The target is the bacterial ribonuclease VapC.

Target sequence: MKQIFVDTSAFAALADSRDDNHARAVAFNKTISGVALVTSNYVLDELHTLLLMNVGYGKTVQFKHKLDLLIAKQILSVIWISEEIAEQTWKVFEQFNTDKEWSFTDCTSYVVMKNHNITEAFTFDHHFSQMGFIRRPD

Starting minibinder sequence: SRDAWLRRFYNLIDSVVRDKGGRATPEERELRALLKARLDAGRPSPDDDASEAAAIEWLFDGED

This is the structural model for those sequences.
């Protein structure tokens, strides 16, 4: 089964109809039937804070419940950033941020995608292209 | 379990429809009614797959 990594920007675009990428995110989401979705707890941490600021308490809680339902059906899998992954992430951060501006969360996404052999990301963040991944929607 | 998942989803769609009030779409109200009927039936049926598919599709609806 094909795997796609889902980034904070894609979740945020889906959750907020005022997001500039909302229409593109919704359209792409309709095309990915039969795909295993993968994300991380660091992405979700970032997402919950971002949504609280952008769409408020009620919509943030409702979106969290939507994600929980997808996780329970194993449509969305959440990779937990372990101490080992965090140590690998720090090495990525040191290696690439000499001339890049990848957040620590971006670096965790890089490690997760590499460790799981995932080459495509549902994201609107150009950093994923800099990492050598294919950004979707294209 | 299936019943636990259906109950959690019914609770979610119910909260969304109540929060939207008159702005809730006919499709959302119909999904709520469908899930409630599935819960009230209390047993598996051939309609379970269609209900689940509709629910999953709605989970990624960007409207809100």
């Amino acid at each position: 089964m094909k795997q796609i990594f889902v980034d904070t920007s894609a979740f945020a675009a889906l959750a907020d109809s005022r997001d500039d990428n909302h229409a593109r995110a919704v359209a792409f989401n309709k095309t990915i039937s039969g795909v295993a979705l993968v994300t991380s707890n660091y992405v979700l941490d970032e997402l919950h804070t971002l949504l609280l600021m952008n769409v408020g308490y009620g919509k943030t809680v409702q979106f969290k419940h939507k994600l929980d339902l997808l996780i329970a059906k194993q449509i969305l899998s959440v990779i937990w950033i372990s101490e080992e992954i965090a140590e690998q992430t720090w090495k990525v951060f040191e290696q690439f941020n000499t001339d890049k501006e990848w957040s620590f969360t971006d670096c965790t996404s890089y490690v997760v995608m590499k460790n799981h052999n995932i080459t495509e990301a549902f994201t609107f963040d150009h950093h994923f292209s800099q990492m050598g991944f294919i950004r979707r929607p294209d | 379990s299936r019943d636990a998942w259906l109950r959690r989803f019914y609770n979610l769609i119910d909260s969304v429809v109540r929060d939207k009030g008159g702005r809730a779409t006919p499709e959302e109200r119909e999904l709520r009614a469908l899930l409630k009927a599935r819960l009230d039936a209390g047993r598996p049926s051939p309609d379970d797959d269609a209900s689940e598919a509709a629910a999953i599709e709605w989970l990624f609806d960007g409207e809100d």

All structures and binding effects here are predicted by computation, and none was measured.

## Design 1: position 60

What happens with arginine in place of Phe60, in the binder's third helix? Predicted affinity falls sharply. The phenylalanine rests against the target's Leu70, whereas the arginine variant cannot be placed reliably. A charged group probably suits this nonpolar spot poorly. The starting sequence remains the working design.

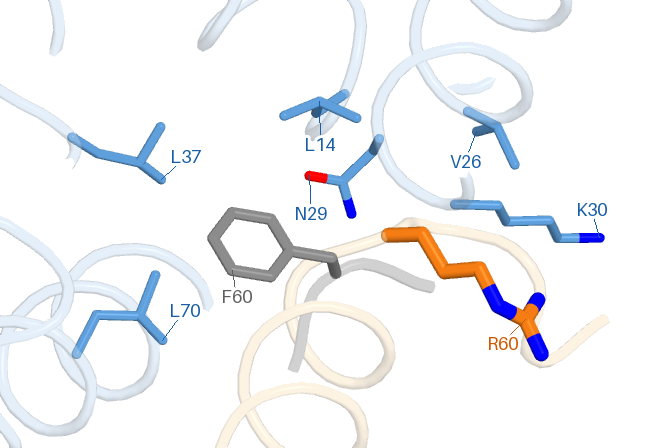
Arginine (orange) in place of Phe60 (gray), with target residues including Asn29, Leu37 and Leu70 in blue. Throughout, dashed lines are the polar contacts of just the one model drawn; a bond that most other predictions lack is treated as absent in the text.

## Design 2: position 62

How about glutamate in place of Gly62, in the loop ending the binder? This comes out far behind in the prediction. Glycine only grazes the target's Leu14 and Val26, and with glutamate the binding arrangement becomes uncertain. The loop may need glycine's small size or flexibility, and Gly62 stays.

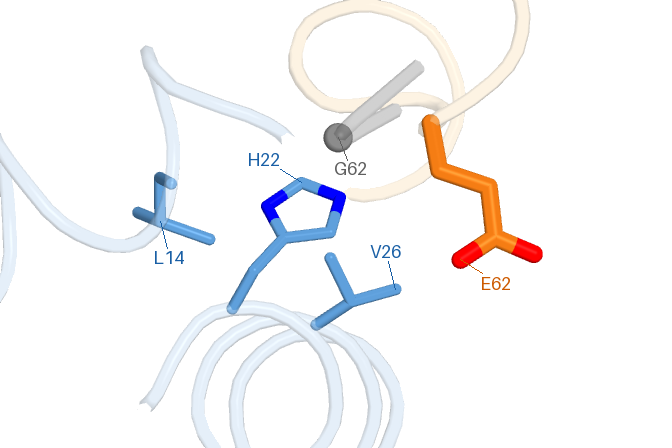
Glutamate in place of Gly62, with target Leu14, His22 and Val26.

## Design 3: position 9

What does valine in place of Phe9 do in the binder's first helix? The modelled interaction gets much stronger. Both side chains touch the target's Leu69, but other contacts shift. Binder Arg8 reaches that leucine, Glu57 forms a salt bridge with target Lys30, and binder Trp58 gains a backbone hydrogen bond to target Lys66, while binder Leu12 leaves target Gln62. Perhaps the smaller residue lets the helices settle better. Val9 enters the working design.

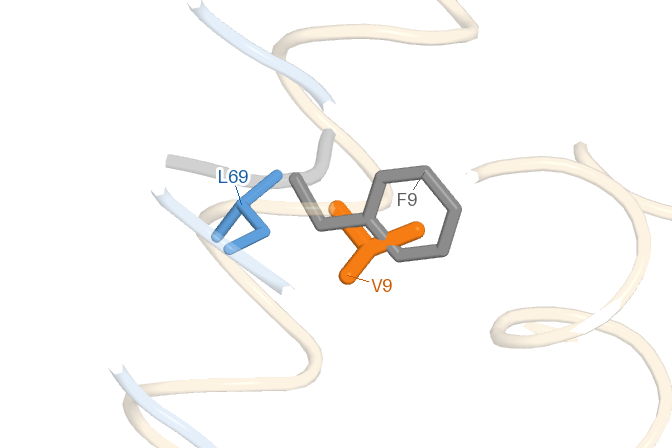
Valine in place of Phe9, with target Leu69.

## Design 4: position 60

With Val9 present, how does arginine in place of Phe60 fare? It is computed to be highly unfavorable. The ring now lies among the target's Asn29, Leu37, Leu70 and Ile75, a mostly hydrophobic group with little to offer a charge. No dependable complex emerges for arginine, and Phe60 is kept.

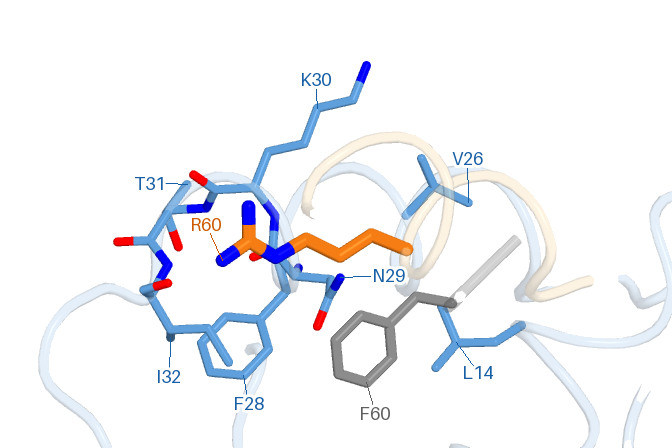
Arginine in place of Phe60, overlaid on the earlier pose, with target Val26, Asn29 and Ile32.

## Design 5: position 59

What follows from tyrosine in place of Leu59, next door in the third helix? Predicted affinity decreases greatly. Leucine nestles against the target's Lys66, Leu69 and Leu70, where a larger ring with a polar tip may not fit. The variant's placement is unresolved, and leucine stays.

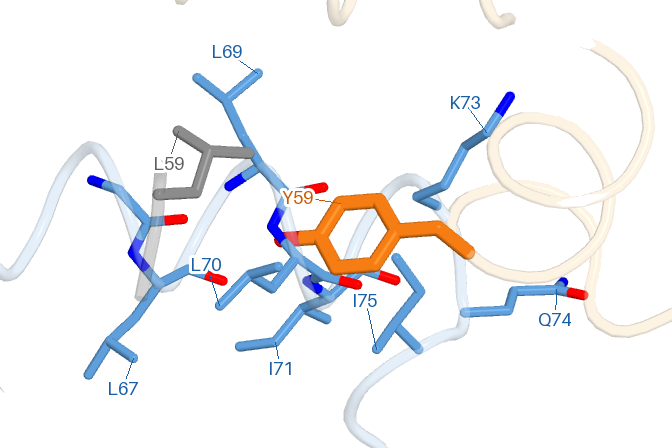
Tyrosine in place of Leu59, overlaid on the earlier pose, with target Lys66, Leu69 and Leu70.

## Design 6: position 64

At the binder's tail, what is the effect of glutamine in place of Asp64? Predicted affinity is essentially unchanged. Aspartate skims the target's Ser17 and Lys59. Glutamine meets that lysine more fully, but binder Trp58 loses its backbone hydrogen bond to target Lys66. The two effects may cancel, and the substitution is not carried forward.

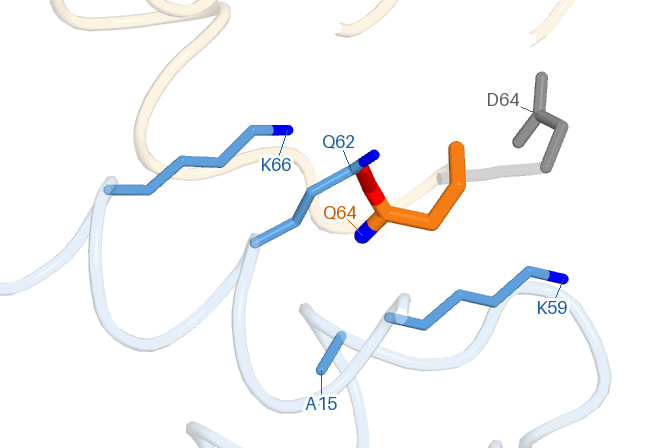
Glutamine in place of Asp64, the old binder overlaid on the new pose, with target Lys59, Gln62 and Lys66.

## Design 7: position 59

How does arginine in place of Leu59 compare? It is expected to reduce affinity severely. Leucine's contacts with target Lys66, Leu69 and Leu70 give way to an uncertain arrangement, plausibly because burying a charge beside two leucines is costly. The working design stands.

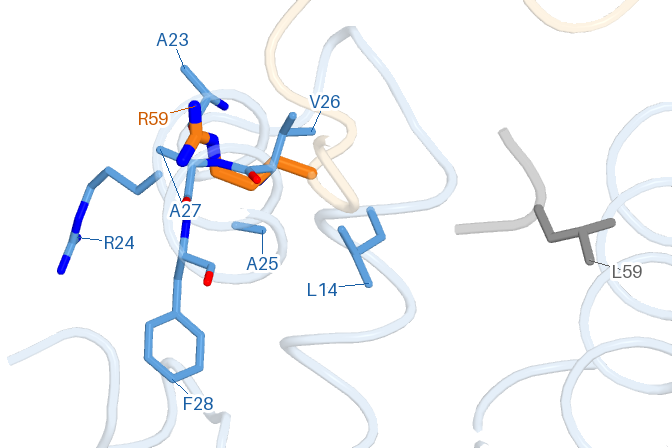
Arginine in place of Leu59, overlaid on the earlier pose, with target Leu14, Ala23 and Val26.

## Design 8: position 52

What about tyrosine in place of Glu52, earlier in the third helix? The modelled interaction gets much weaker. Glutamate forms a salt bridge with the target's Lys73. Tyrosine lies against that lysine and hydrogen-bonds to it, yet apparently cannot make up for the missing negative charge. Glu52 is retained.

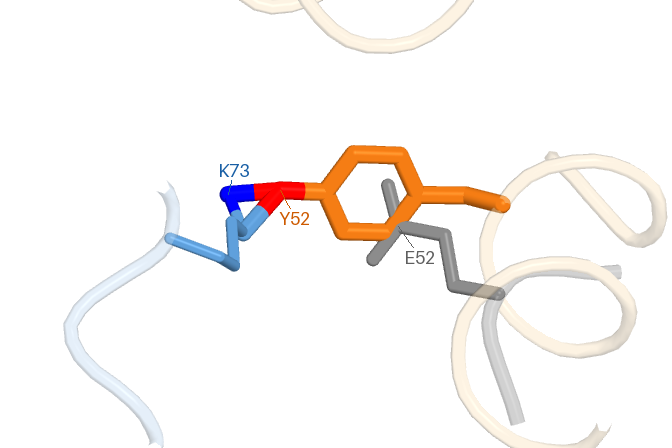
Tyrosine in place of Glu52, with target Lys73.

## Design 9: position 59

Where does glycine in place of Leu59 leave the design? Far behind in the prediction. No side chain remains to meet the target's Lys66, Leu69 and Leu70, and no trustworthy binding geometry appears. Glycine may also loosen the helix. The working design keeps its leucine.

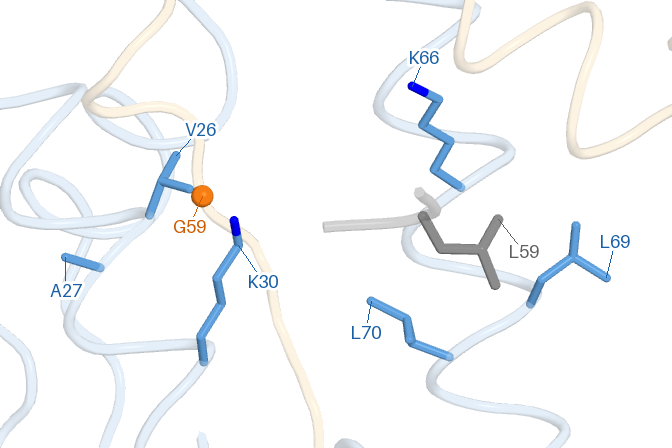
Glycine in place of Leu59, overlaid on the earlier pose, with target Lys66, Leu69 and Leu70.

## Design 10: position 64

What comes of phenylalanine in place of Asp64, back at the tail? Predicted affinity increases. Where aspartate hardly reaches the target, the ring lies against its Gln62, Phe63 and Lys66, probably burying more nonpolar surface. Target Gln62 also gains a contact from binder Leu12 and hydrogen bonds from binder Ser15 and Asp19. In exchange, binder Glu57 and Trp58 let go of target Lys30 and Lys66, respectively. Phe64 joins Val9 in the working design.

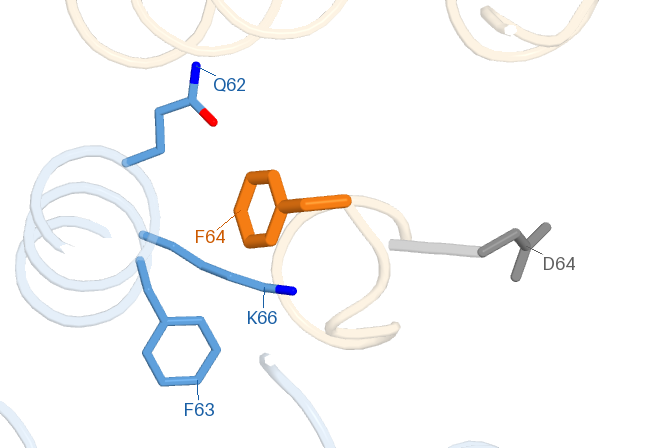
Phenylalanine in place of Asp64, the old binder overlaid on the new pose, with target Gln62, Phe63 and Lys66.

## Design 11: position 60

Given the new tail, what does arginine in place of Phe60 do? The modelled interaction weakens drastically. Phe60 makes a backbone hydrogen bond to the target's Asn29 and sits against that residue, Ile32, Leu37 and Ile75. Arginine again yields no convincing complex, consistent with a site that disfavors charge, and is set aside.

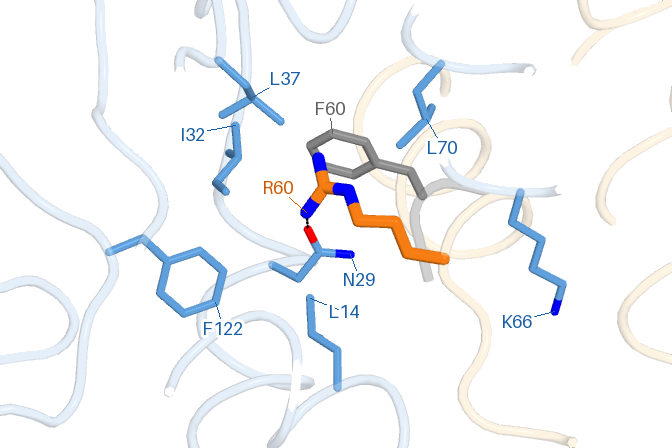
Arginine in place of Phe60, with target Asn29, Ile32, Leu37 and Leu70.

## Design 12: position 8

How does glycine in place of Arg8, in the first helix, turn out? It is computed to be highly favorable. Arginine leans on the target's Leu69, which glycine scarcely reaches. Meanwhile binder Phe60 picks up target Ser33, and binder Phe64 loses target Phe63. These small shifts do not explain so large a gain. Gly8 is carried forward.

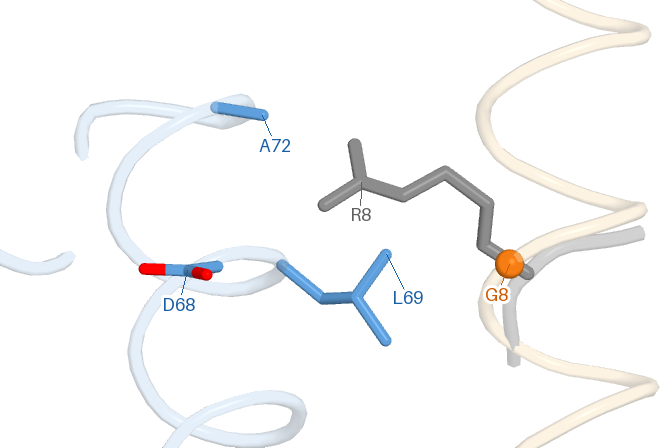
Glycine in place of Arg8, with target Asp68, Leu69 and Ala72.

## Design 13: position 60

And leucine in place of Phe60? Predicted affinity decreases. The backbone hydrogen bond to target Asn29 survives, but leucine rests only on target Leu70, whereas the ring spans Asn29, Ile32, Ser33, Leu37 and Ile75. Binder Glu63 also loses its hydrogen bond to target His22. The ring's breadth seems to matter along with its hydrophobicity, and Phe60 stays.

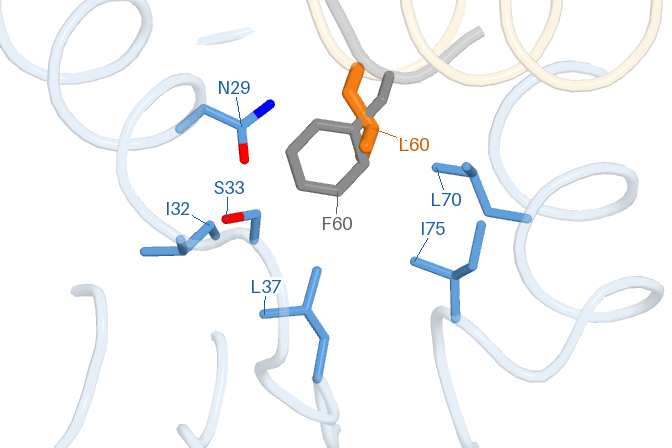
Leucine in place of Phe60, with target Asn29, Ile32, Ser33, Leu37, Leu70 and Ile75.

## Design 14: position 9

What does one extra carbon do, with leucine in place of Val9? The design comes out behind in the prediction. Both residues touch the target's Leu69, so the contacts give no reason. Taken with the phenylalanine result, this suggests a preference for a compact side chain. Valine remains.

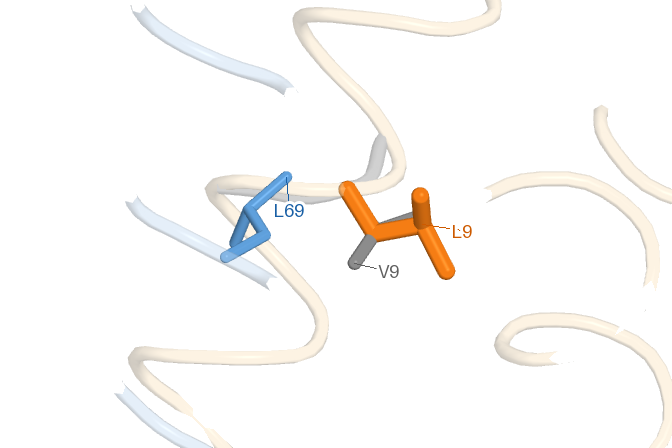
Leucine in place of Val9, with target Leu69.

## Design 15: position 12

One turn along the first helix, how does phenylalanine in place of Leu12 fare? It is expected to reduce affinity greatly. Leucine meets the target's Gln62, His65, Lys66 and Leu69, and the ring misses the histidine. Binder Leu59 and Phe60 also part from target Lys66 and Ser33, respectively, as though the added bulk displaced them. Leu12 is kept.

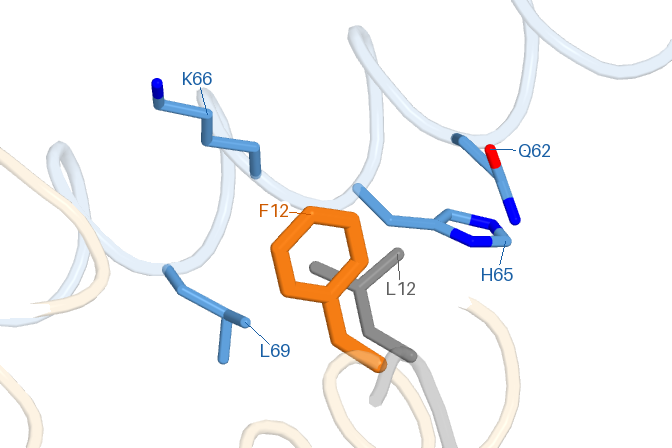
Phenylalanine in place of Leu12, with target Gln62, His65, Lys66 and Leu69.

## Design 16: position 52

Alongside Gly8 and Phe64, what is the effect of tyrosine in place of Glu52? It is computed to be unfavorable. The salt bridge to target Lys73 becomes a simple contact, again suggesting that the charge matters. Binder Glu63 gains target Val26, while binder Leu59 loses target Lys66. Glutamate stays.

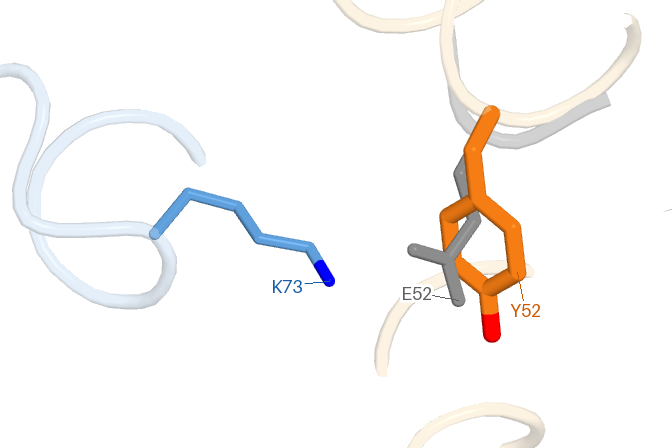
Tyrosine in place of Glu52, with target Lys73.

## Design 17: position 64

What changes with leucine in place of Phe64? The two designs come out about level in the prediction. Leucine keeps the contacts with target Gln62 and Lys66 and adds Phe63, so an aromatic ring appears unnecessary here. The working design retains phenylalanine.

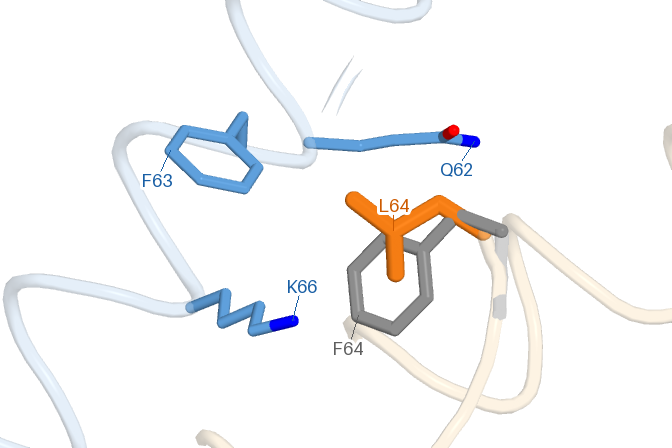
Leucine in place of Phe64, with target Gln62, Phe63 and Lys66.

## What the predictions favor

The best design carries Gly8, Val9 and Phe64, and its predicted affinity is far above that of the start.

Its sequence: SRDAWLRGVYNLIDSVVRDKGGRATPEERELRALLKARLDAGRPSPDDDASEAAAIEWLFDGEF

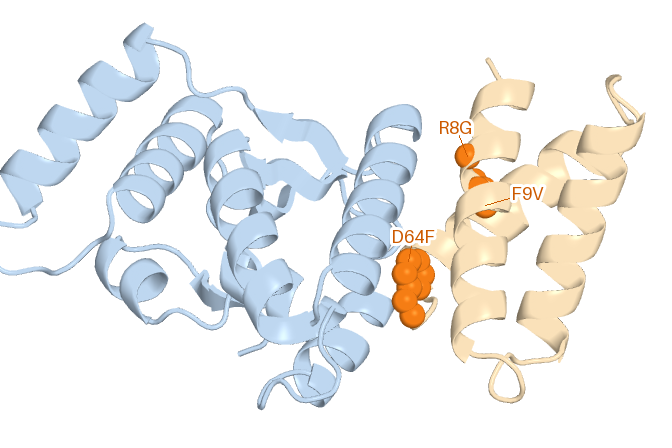
The whole final complex, with the target pale blue, the binder pale orange and side chains that differ from the start as orange spheres.

What, then, does VapC want from a binder? The predictions favor closely fitted hydrophobic side chains around the target's Leu69, supplied by binder Trp5, a compact Val9, and leucines at 12 and 59. Nearby, binder Ile56 meets target Ile75, and the broad ring of Phe60 covers the target patch around Ile32 and Leu37. Phenylalanine or leucine suits binder position 64, and glycine is preferred over the charged alternatives tried at 8 and 62.

Polar contacts frame this core. A negative charge at binder position 52 pairs with target Lys73, binder Ser15 and Asp19 hydrogen-bond to target Gln62, and binder Glu63 does so to target His22. Positions 5, 15, 19, 56 and 63 are never varied, so their roles rest on modelled contacts alone.

The predictions argue against arginine at 59 or 60, tyrosine or glycine at 59, trading the ring at 60 for leucine, adding bulk at 9 or 12, and giving up the salt bridge at 52.